# Nanobody swaps against a DUF1566 domain-containing protein

The target is a DUF1566 domain-containing protein from *Polaromonas* sp. CF318, and the binder is a nanobody; both chains are numbered sequentially.

Target sequence: MTAPAYNFNGRWGEYDQNVIGAQSRTDGVANTIAMAEAGSEIALKVLHLDFDGLKDLFIPSQTQLQHAYAVAPECFEKTGWYWSSTQGSRYNAFVQHFEYGCSDWLLKASEFRVRAFRAIPL

Starting nanobody, the first working design: EVQLVESGGGLVQPGGSLRLSCAASGGTISDYIMGWFRQAPGKEREFVAAIKPSVGQPAYADSVKGRFTISADNSKNTAYLQMNSLKPEDTAVYYCAKENDDDTADWGQGTLVTVSS

A model of the two together, with the target as the first chain:
Amino acid sequence: MTAPAYNFNGRWGEYDQNVIGAQSRTDGVANTIAMAEAGSEIALKVLHLDFDGLKDLFIPSQTQLQHAYAVAPECFEKTGWYWSSTQGSRYNAFVQHFEYGCSDWLLKASEFRVRAFRAIPL
Amino acid sequence: EVQLVESGGGLVQPGGSLRLSCAASGGTISDYIMGWFRQAPGKEREFVAAIKPSVGQPAYADSVKGRFTISADNSKNTAYLQMNSLKPEDTAVYYCAKENDDDTADWGQGTLVTVSS
């Protein structure tokens, strides 16, 4: 599900902006598109990534990021938080830590790490 | 029901400093996200800073980064906004807020900050 090992830092979005359509706990693609339409810097960056023709990248949803922790935690940096594309409220969004598997809902205007995932075609 | 009381506003010269306090009662601030917003006359209320006191994680508006510092003292159930290098454009009523689960916030009464020579 992950793209090549490329991380960057950025803000999820504006603190007091509800991004309609970015509430899915499971569909990171739909969330990322909604975030980009609302002007999210990290979503716009991820949607424009191209690794040798590998496109259709997105920011993982809550469950996609939690699944990555369960099955391949060694592929992620152990320190710091990773943004998901799942908004909790106009104030916060889901984050995952990979050292001990902690998760939280942290402030959207903060800069955290982003790791793009790829949608695998059927 | 959480009640929020702001204090520490006043008149200050440009380049000066103020420290705002937001004392909470009826709830524990480490269970919430606490924020500061401001509203100047004729303008919309705008985000200034927020903190998640359980982990001490802050966020800032671009206009105040490097000048303002938000913090929390969980033992006093109080959030703080240290405002340094104040400018006339920082003049506003400053409001403390607590995030609710339904995309609403509880607000304090506000404290006036005036930056003028």

The complexes described here are computer models, and each binding outcome is a prediction drawn from them, not a measurement.

## The CDR2 floor and Lys52

The first mutant carries I33S + A59T + E99W, one swap in each CDR. Its predicted affinity goes down relative to the working design, which is kept unchanged. In that design, Ile33 in CDR1 packs against the target's Tyr15 and Leu107, Ala59 in CDR2 sits against Leu107 and Ala109, and Glu99 in CDR3 lies on Tyr91. None of the three replacements settles into a reliable modelled position. Serine offers less greasy surface than isoleucine, which may contribute, but the three effects cannot be separated.

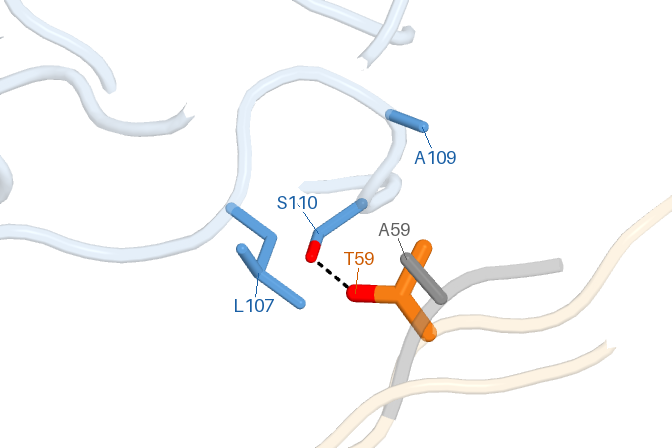
Close-up of A59T, with the old side chain in gray, the new one in orange and the target's Leu107, Ala109 and Ser110 in blue. Only one of the repeated predictions is pictured each time, with dashes for its possible hydrogen bonds; some don't hold up in repeat predictions, and the text doesn't count them.

The next mutant is K52R, a single swap in CDR2. It is probably a worse binder than the working design, by the model's estimate, and is not carried forward. Lys52 forms a salt bridge with the target's Asp104, and its side chain hydrogen-bonds to the backbone of Trp105. Arginine keeps the positive charge, yet the model cannot place it dependably. Charge alone therefore does not seem to be enough here; arginine's bulkier head group may fit less well.

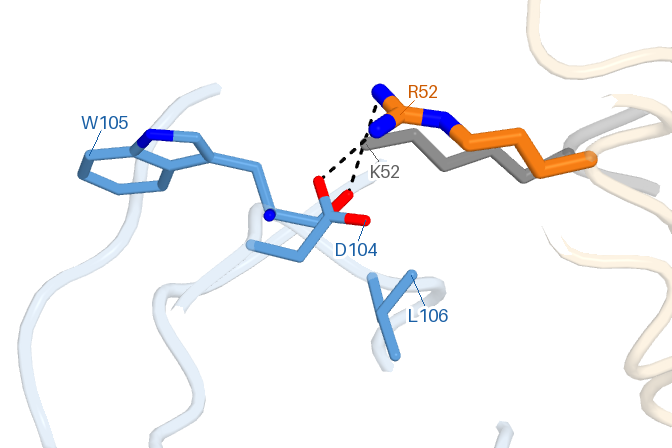
Close-up of K52R with the target's Asp104, Trp105 and Leu106.

K52W tests the same position with a large aromatic ring. The model predicts that it weakens the interface with the target, so Lys52 stays. The salt bridge to Asp104 cannot survive this swap, because tryptophan has no charge, and no dependable contact is modelled in its place. Losing the partner for a target acid is the likeliest reason for the drop.

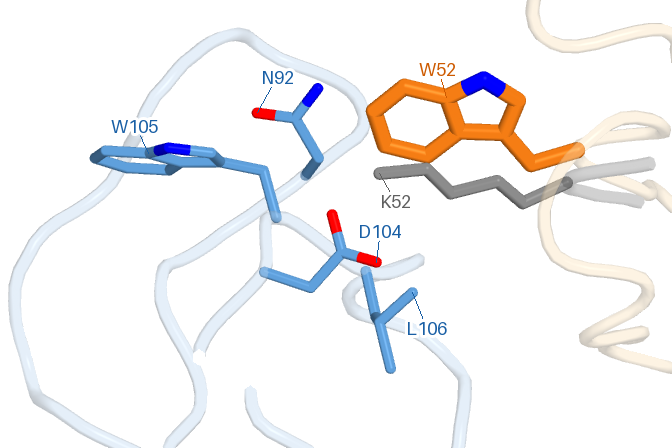
Close-up of K52W with the target's Asn92, Asp104, Trp105 and Leu106.

## Asp103 in CDR3 and the edge of CDR2

D103Y moves to CDR3. Predicted affinity is down against the working design, and the swap is dropped. Asp103 meets the target's Arg90 in several ways: its backbone hydrogen-bonds to Arg90, its side chain hydrogen-bonds to Arg90's backbone, and the two residues pack together. Tyrosine shows no trustworthy placement at this spot. It is much larger than aspartate, and a site used to a compact polar residue may not accommodate it.

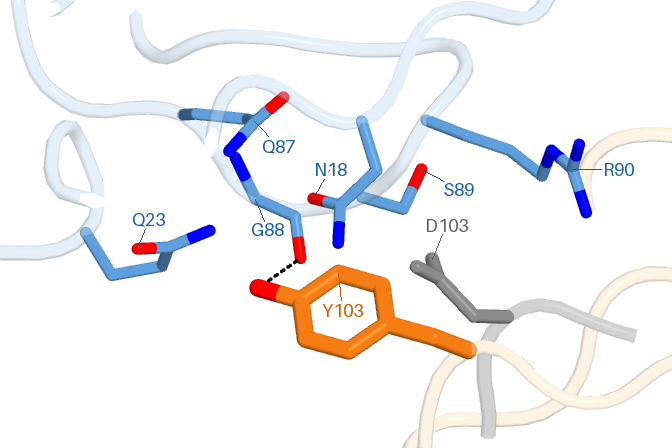
Close-up of D103Y with the target's Asn18, Gln23, Gln87, Gly88, Ser89 and Arg90.

I51S + A59P changes two CDR2 residues. The pair is probably a worse binder, as modelled, and the working design stands. Ile51 only grazes the target's Leu107, whereas Ala59 packs properly on Leu107 and Ala109. Neither new residue finds a well-defined position. Proline is rigid and could disturb the local backbone, though the result belongs to both swaps together.

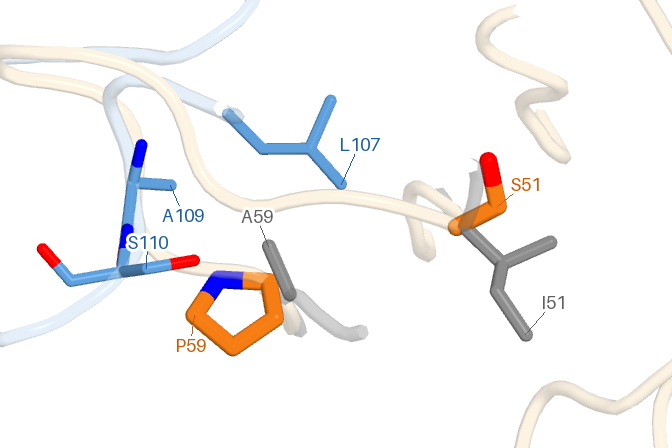
Close-up of I51S and A59P, laid onto the earlier design's pose, with the target's Leu107, Ala109 and Ser110.

I51A + D103S combines a trimmed CDR2 residue with a shorter CDR3 one. The model expects the pair to weaken the interface with the target, and neither swap is kept. Ile51 has little contact to lose, while Asp103 holds the hydrogen bonds and packing at Arg90. Serine is polar but shorter than aspartate, so it may reach Arg90 less well. Since the swaps come together, that remains a suggestion.

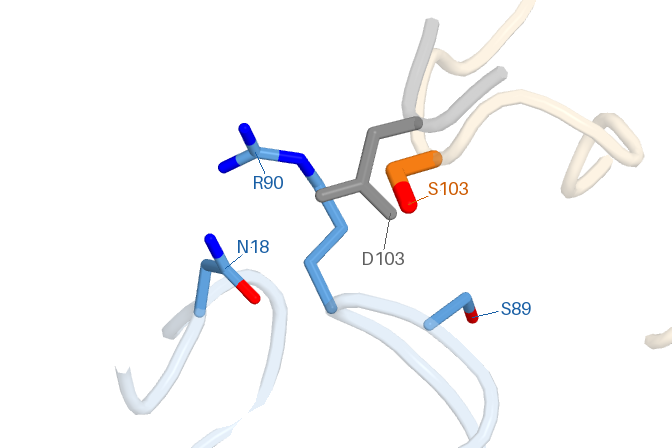
Close-up of D103S with the target's Asn18, Ser89 and Arg90.

I33Y + A59L enlarges two side chains, one in CDR1 and one in CDR2. Predicted affinity falls below that of the working design, which again carries on as it was. Ile33 packs on Tyr15 and Leu107, and Ala59 on Leu107 and Ala109, so both swaps press on the same target leucine. Neither larger side chain is modelled in a dependable position. Crowding is a plausible cause, without showing which swap matters more.

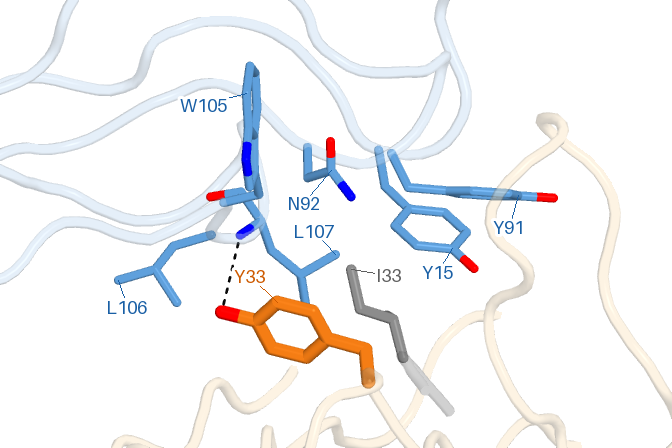
Close-up of I33Y with the target's Tyr15, Tyr91, Asn92, Trp105, Leu106 and Leu107.

K52R + P58Y + E99Y alters CDR2 twice and CDR3 once. This mutant is probably a worse binder, according to the prediction, and all three swaps are set aside. Lys52 supplies the salt bridge to Asp104, Pro58 gives a backbone hydrogen bond to the target's Ser110, and Glu99 packs on Tyr91. None of these contacts is reliably rebuilt. K52R is already predicted to be harmful alone, so the mutant says little about either tyrosine.

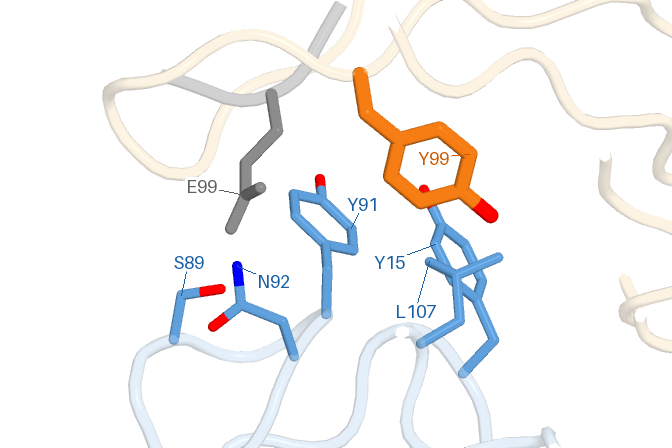
Close-up of E99Y with the target's Tyr15, Ser89, Tyr91, Asn92 and Leu107.

## Gln57 and its polar neighbours

Q57R is a single swap in CDR2. The model says it weakens the interface with the target, so Gln57 is retained. That glutamine does two jobs: it packs on the target's Leu106, Leu107 and Phe112, and its side chain hydrogen-bonds to the backbone of Leu107 and to Ser110. Arginine has no clear modelled pose. A longer, charged side chain is probably a poor match for a site that is partly greasy.

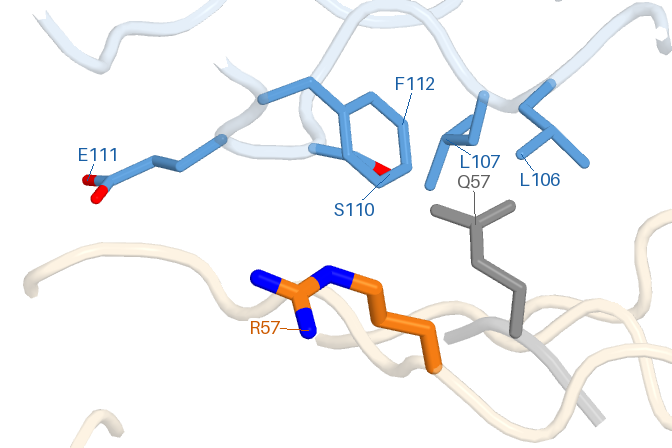
Close-up of Q57R with the target's Leu106, Leu107, Ser110, Glu111 and Phe112.

K52E + D103L joins a CDR2 charge reversal to a greasy CDR3 residue. Predicted affinity is lower than for the working design, and both swaps are rejected. Lys52 pairs with the target's Asp104, and a glutamate there would set one negative charge against another. Leucine, for its part, cannot make the side-chain hydrogen bond that Asp103 gives to Arg90's backbone. The charge clash is a strong candidate, but the two swaps are not tested apart.

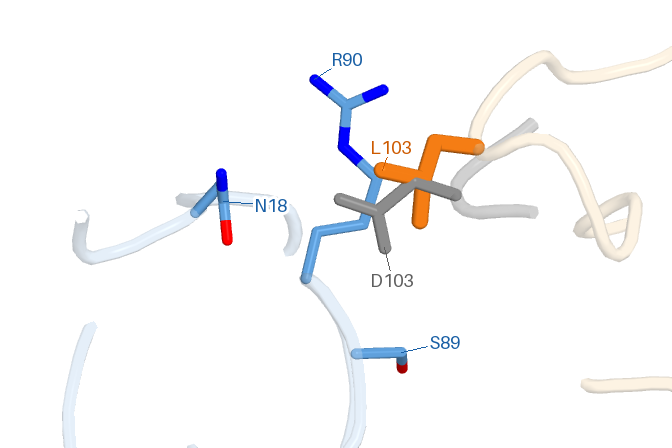
Close-up of D103L with the target's Asn18, Ser89 and Arg90.

D103R reverses the charge in CDR3, on its own. It is probably a worse binder, on the model's reckoning, and Asp103 remains in the working design. The aspartate's hydrogen bonds and packing at Arg90 are not dependably replaced. Here the new residue brings a positive charge towards a target arginine, and repulsion between like charges is the simplest explanation.

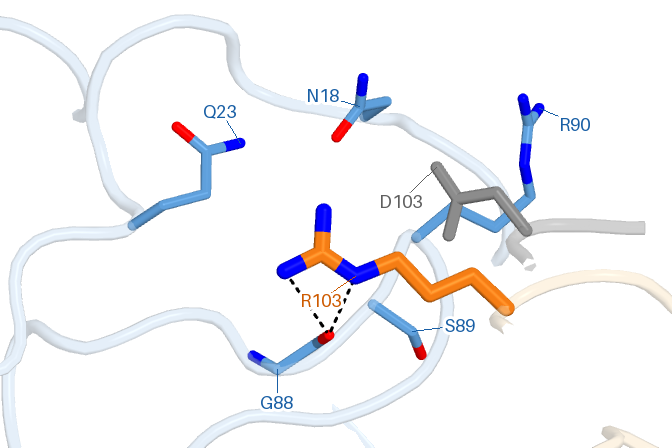
Close-up of D103R with the target's Asn18, Gln23, Gly88, Ser89 and Arg90.

I33L + I51L + K52S touches CDR1 and two neighbouring CDR2 positions. The interface with the target is predicted to weaken, and none of the swaps is carried forward. The two leucines stay greasy and similar in size to isoleucine. Serine, by contrast, has no charge to offer Asp104 and is far shorter than lysine. The lost salt bridge is therefore the likeliest weak point, though the mutant does not isolate it.

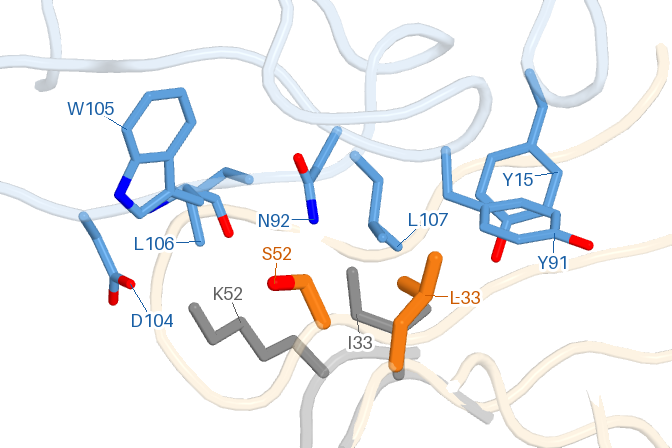
Close-up of I33L and K52S, laid onto the earlier design's pose, with the target's Tyr15, Tyr91, Asn92, Asp104, Trp105, Leu106 and Leu107.

Q57V + D103W pairs a greasy CDR2 residue with a bulky CDR3 one. Predicted affinity drops, and the working design is left untouched. Valine could still pack near Leu106 and Leu107, but its side chain cannot hydrogen-bond to Leu107's backbone or to Ser110 as Gln57 does. Tryptophan is far larger than the aspartate it replaces beside Arg90. Either change could do the damage, and neither residue is placed reliably.

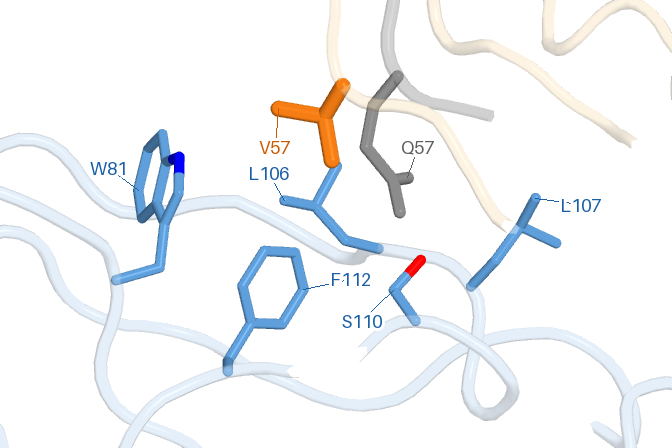
Close-up of Q57V with the target's Trp81, Leu106, Leu107, Ser110 and Phe112.

## The CDR3 contact with Tyr91

E99I is a single swap in CDR3. It is probably a better binder than the working design, in the model's view, and so becomes the new working design. Both the old glutamate and the new isoleucine pack on the target's Tyr91; an uncharged side chain may simply suit that aromatic ring better. The pose also shifts. Ile33 gains Leu106, and framework Phe47 gains Leu107 and Ala109, while Ala50 loses Tyr15, Ala59 loses Leu107 and Pro58 loses its backbone bond to Ser110.

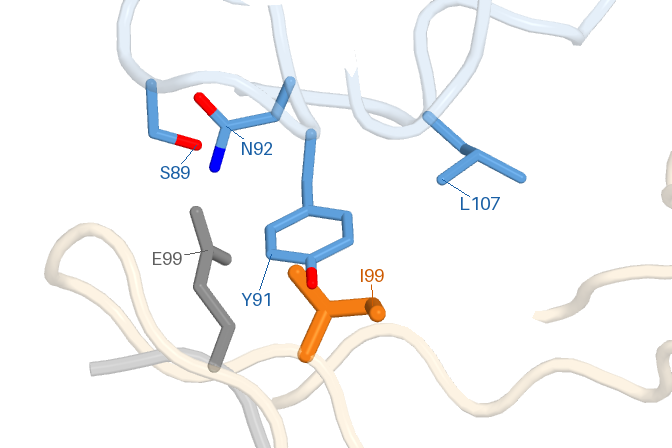
Close-up of E99I with the target's Ser89, Tyr91, Asn92 and Leu107.

P58I + I99Q + D103N builds on that design. The model says the three swaps strengthen the interface with the target by a large margin, and all are carried forward. Gln99 keeps the packing on Tyr91 and adds packing and a hydrogen bond to Tyr15, which isoleucine's side chain cannot form. Asn103 gives up a salt bridge with Arg90 but keeps the side-chain bond to its backbone and also packs on Ser89. Ile58 merely brushes Leu107, where Pro58 has no steady contact. The pose shifts again, with contacts both gained and lost elsewhere, so the large gain belongs to the set.

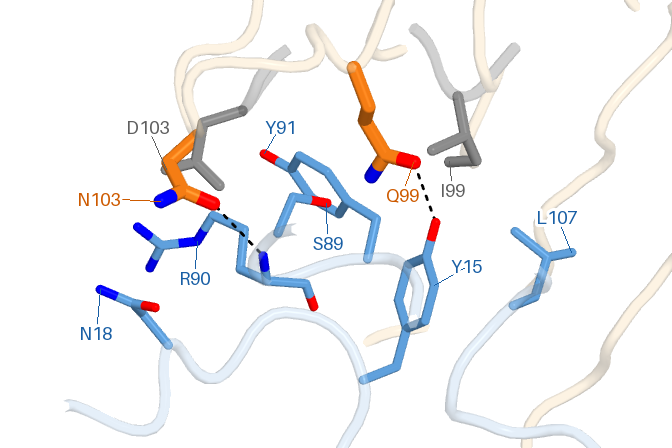
Close-up of I99Q and D103N with the target's Tyr15, Asn18, Ser89, Arg90, Tyr91 and Leu107.

I51V trims a CDR2 side chain slightly. Predicted affinity is flat against the working design, and the swap is not adopted. Isoleucine and valine both do no more than skim the target's Leu107. With so little contact at stake, and two such similar greasy residues, a neutral prediction is unsurprising.

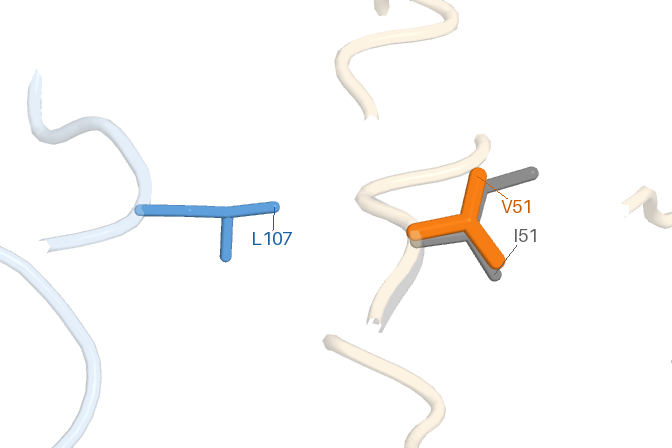
Close-up of I51V with the target's Leu107.

Q57N + D101E changes one residue in CDR2 and one in CDR3. The pair is probably a better binder, again only as predicted, and both swaps enter the working design. Asn57 keeps every contact Gln57 has there: packing on Leu106 and Leu107, and side-chain hydrogen bonds to Leu107's backbone and to Ser110. Glu101 keeps a faint touch on Ser89 and adds another on Gly88. These contacts barely account for the gain, and the two swaps are not separated.

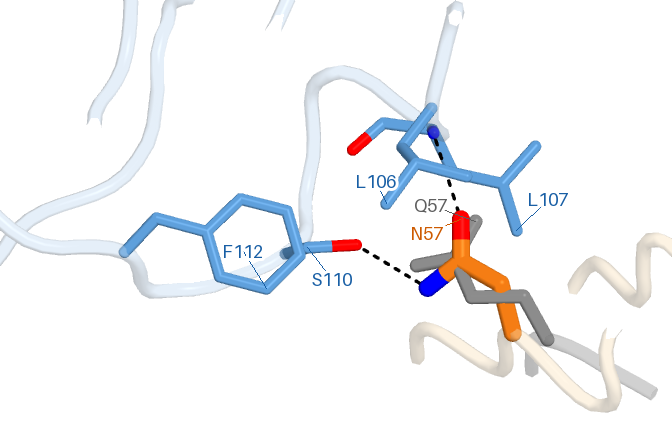
Close-up of Q57N with the target's Leu106, Leu107, Ser110 and Phe112.

## The final interface

This last mutant is the best design overall, and it is predicted to bind far better than the starting nanobody. It differs from the start by Q57N + P58I + E99Q + D101E + D103N.

Final sequence: EVQLVESGGGLVQPGGSLRLSCAASGGTISDYIMGWFRQAPGKEREFVAAIKPSVGNIAYADSVKGRFTISADNSKNTAYLQMNSLKPEDTAVYYCAKQNEDNTADWGQGTLVTVSS

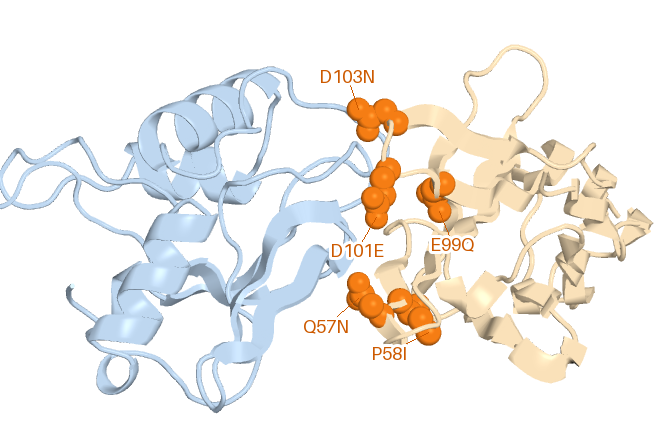
The whole final complex, with the target in pale blue, the binder in pale orange and the side chains that differ from the start as orange spheres.

## What this target wants from a binder

The predictions favor lysine at position 52, facing the target's Asp104 and the backbone of Trp105. Arginine and tryptophan are each predicted to be worse alone, and serine and glutamate appear only in weaker combinations. A positive charge seems necessary but not sufficient.

Position 57 favors a compact, uncharged polar side chain that can both pack on Leu106 and Leu107 and hydrogen-bond beside them. Glutamine and asparagine do this in the models. Arginine is disfavored alone; valine is disfavored only alongside another swap.

At position 103, beside Arg90, the best models carry a small side chain able to bond to the arginine's backbone. Asparagine serves in the best design, though its own share of the gain is unknown. Tyrosine and arginine are best avoided, and serine, leucine and tryptophan have only shared failures against them.

Position 99 faces Tyr91 and Tyr15. Losing glutamate's charge helps in the one clean test, with isoleucine, and glutamine is part of the largest gain. Tryptophan and tyrosine look unpromising, but only in mixed mutants.

Around Tyr15, Leu107 and Ala109, the predictions favor keeping Ile33, Phe47, Ala50 and Ala59. Changes at 33 and 59 are never tested alone, so caution there is sensible rather than proven. Position 51 matters less: valine does as well as isoleucine.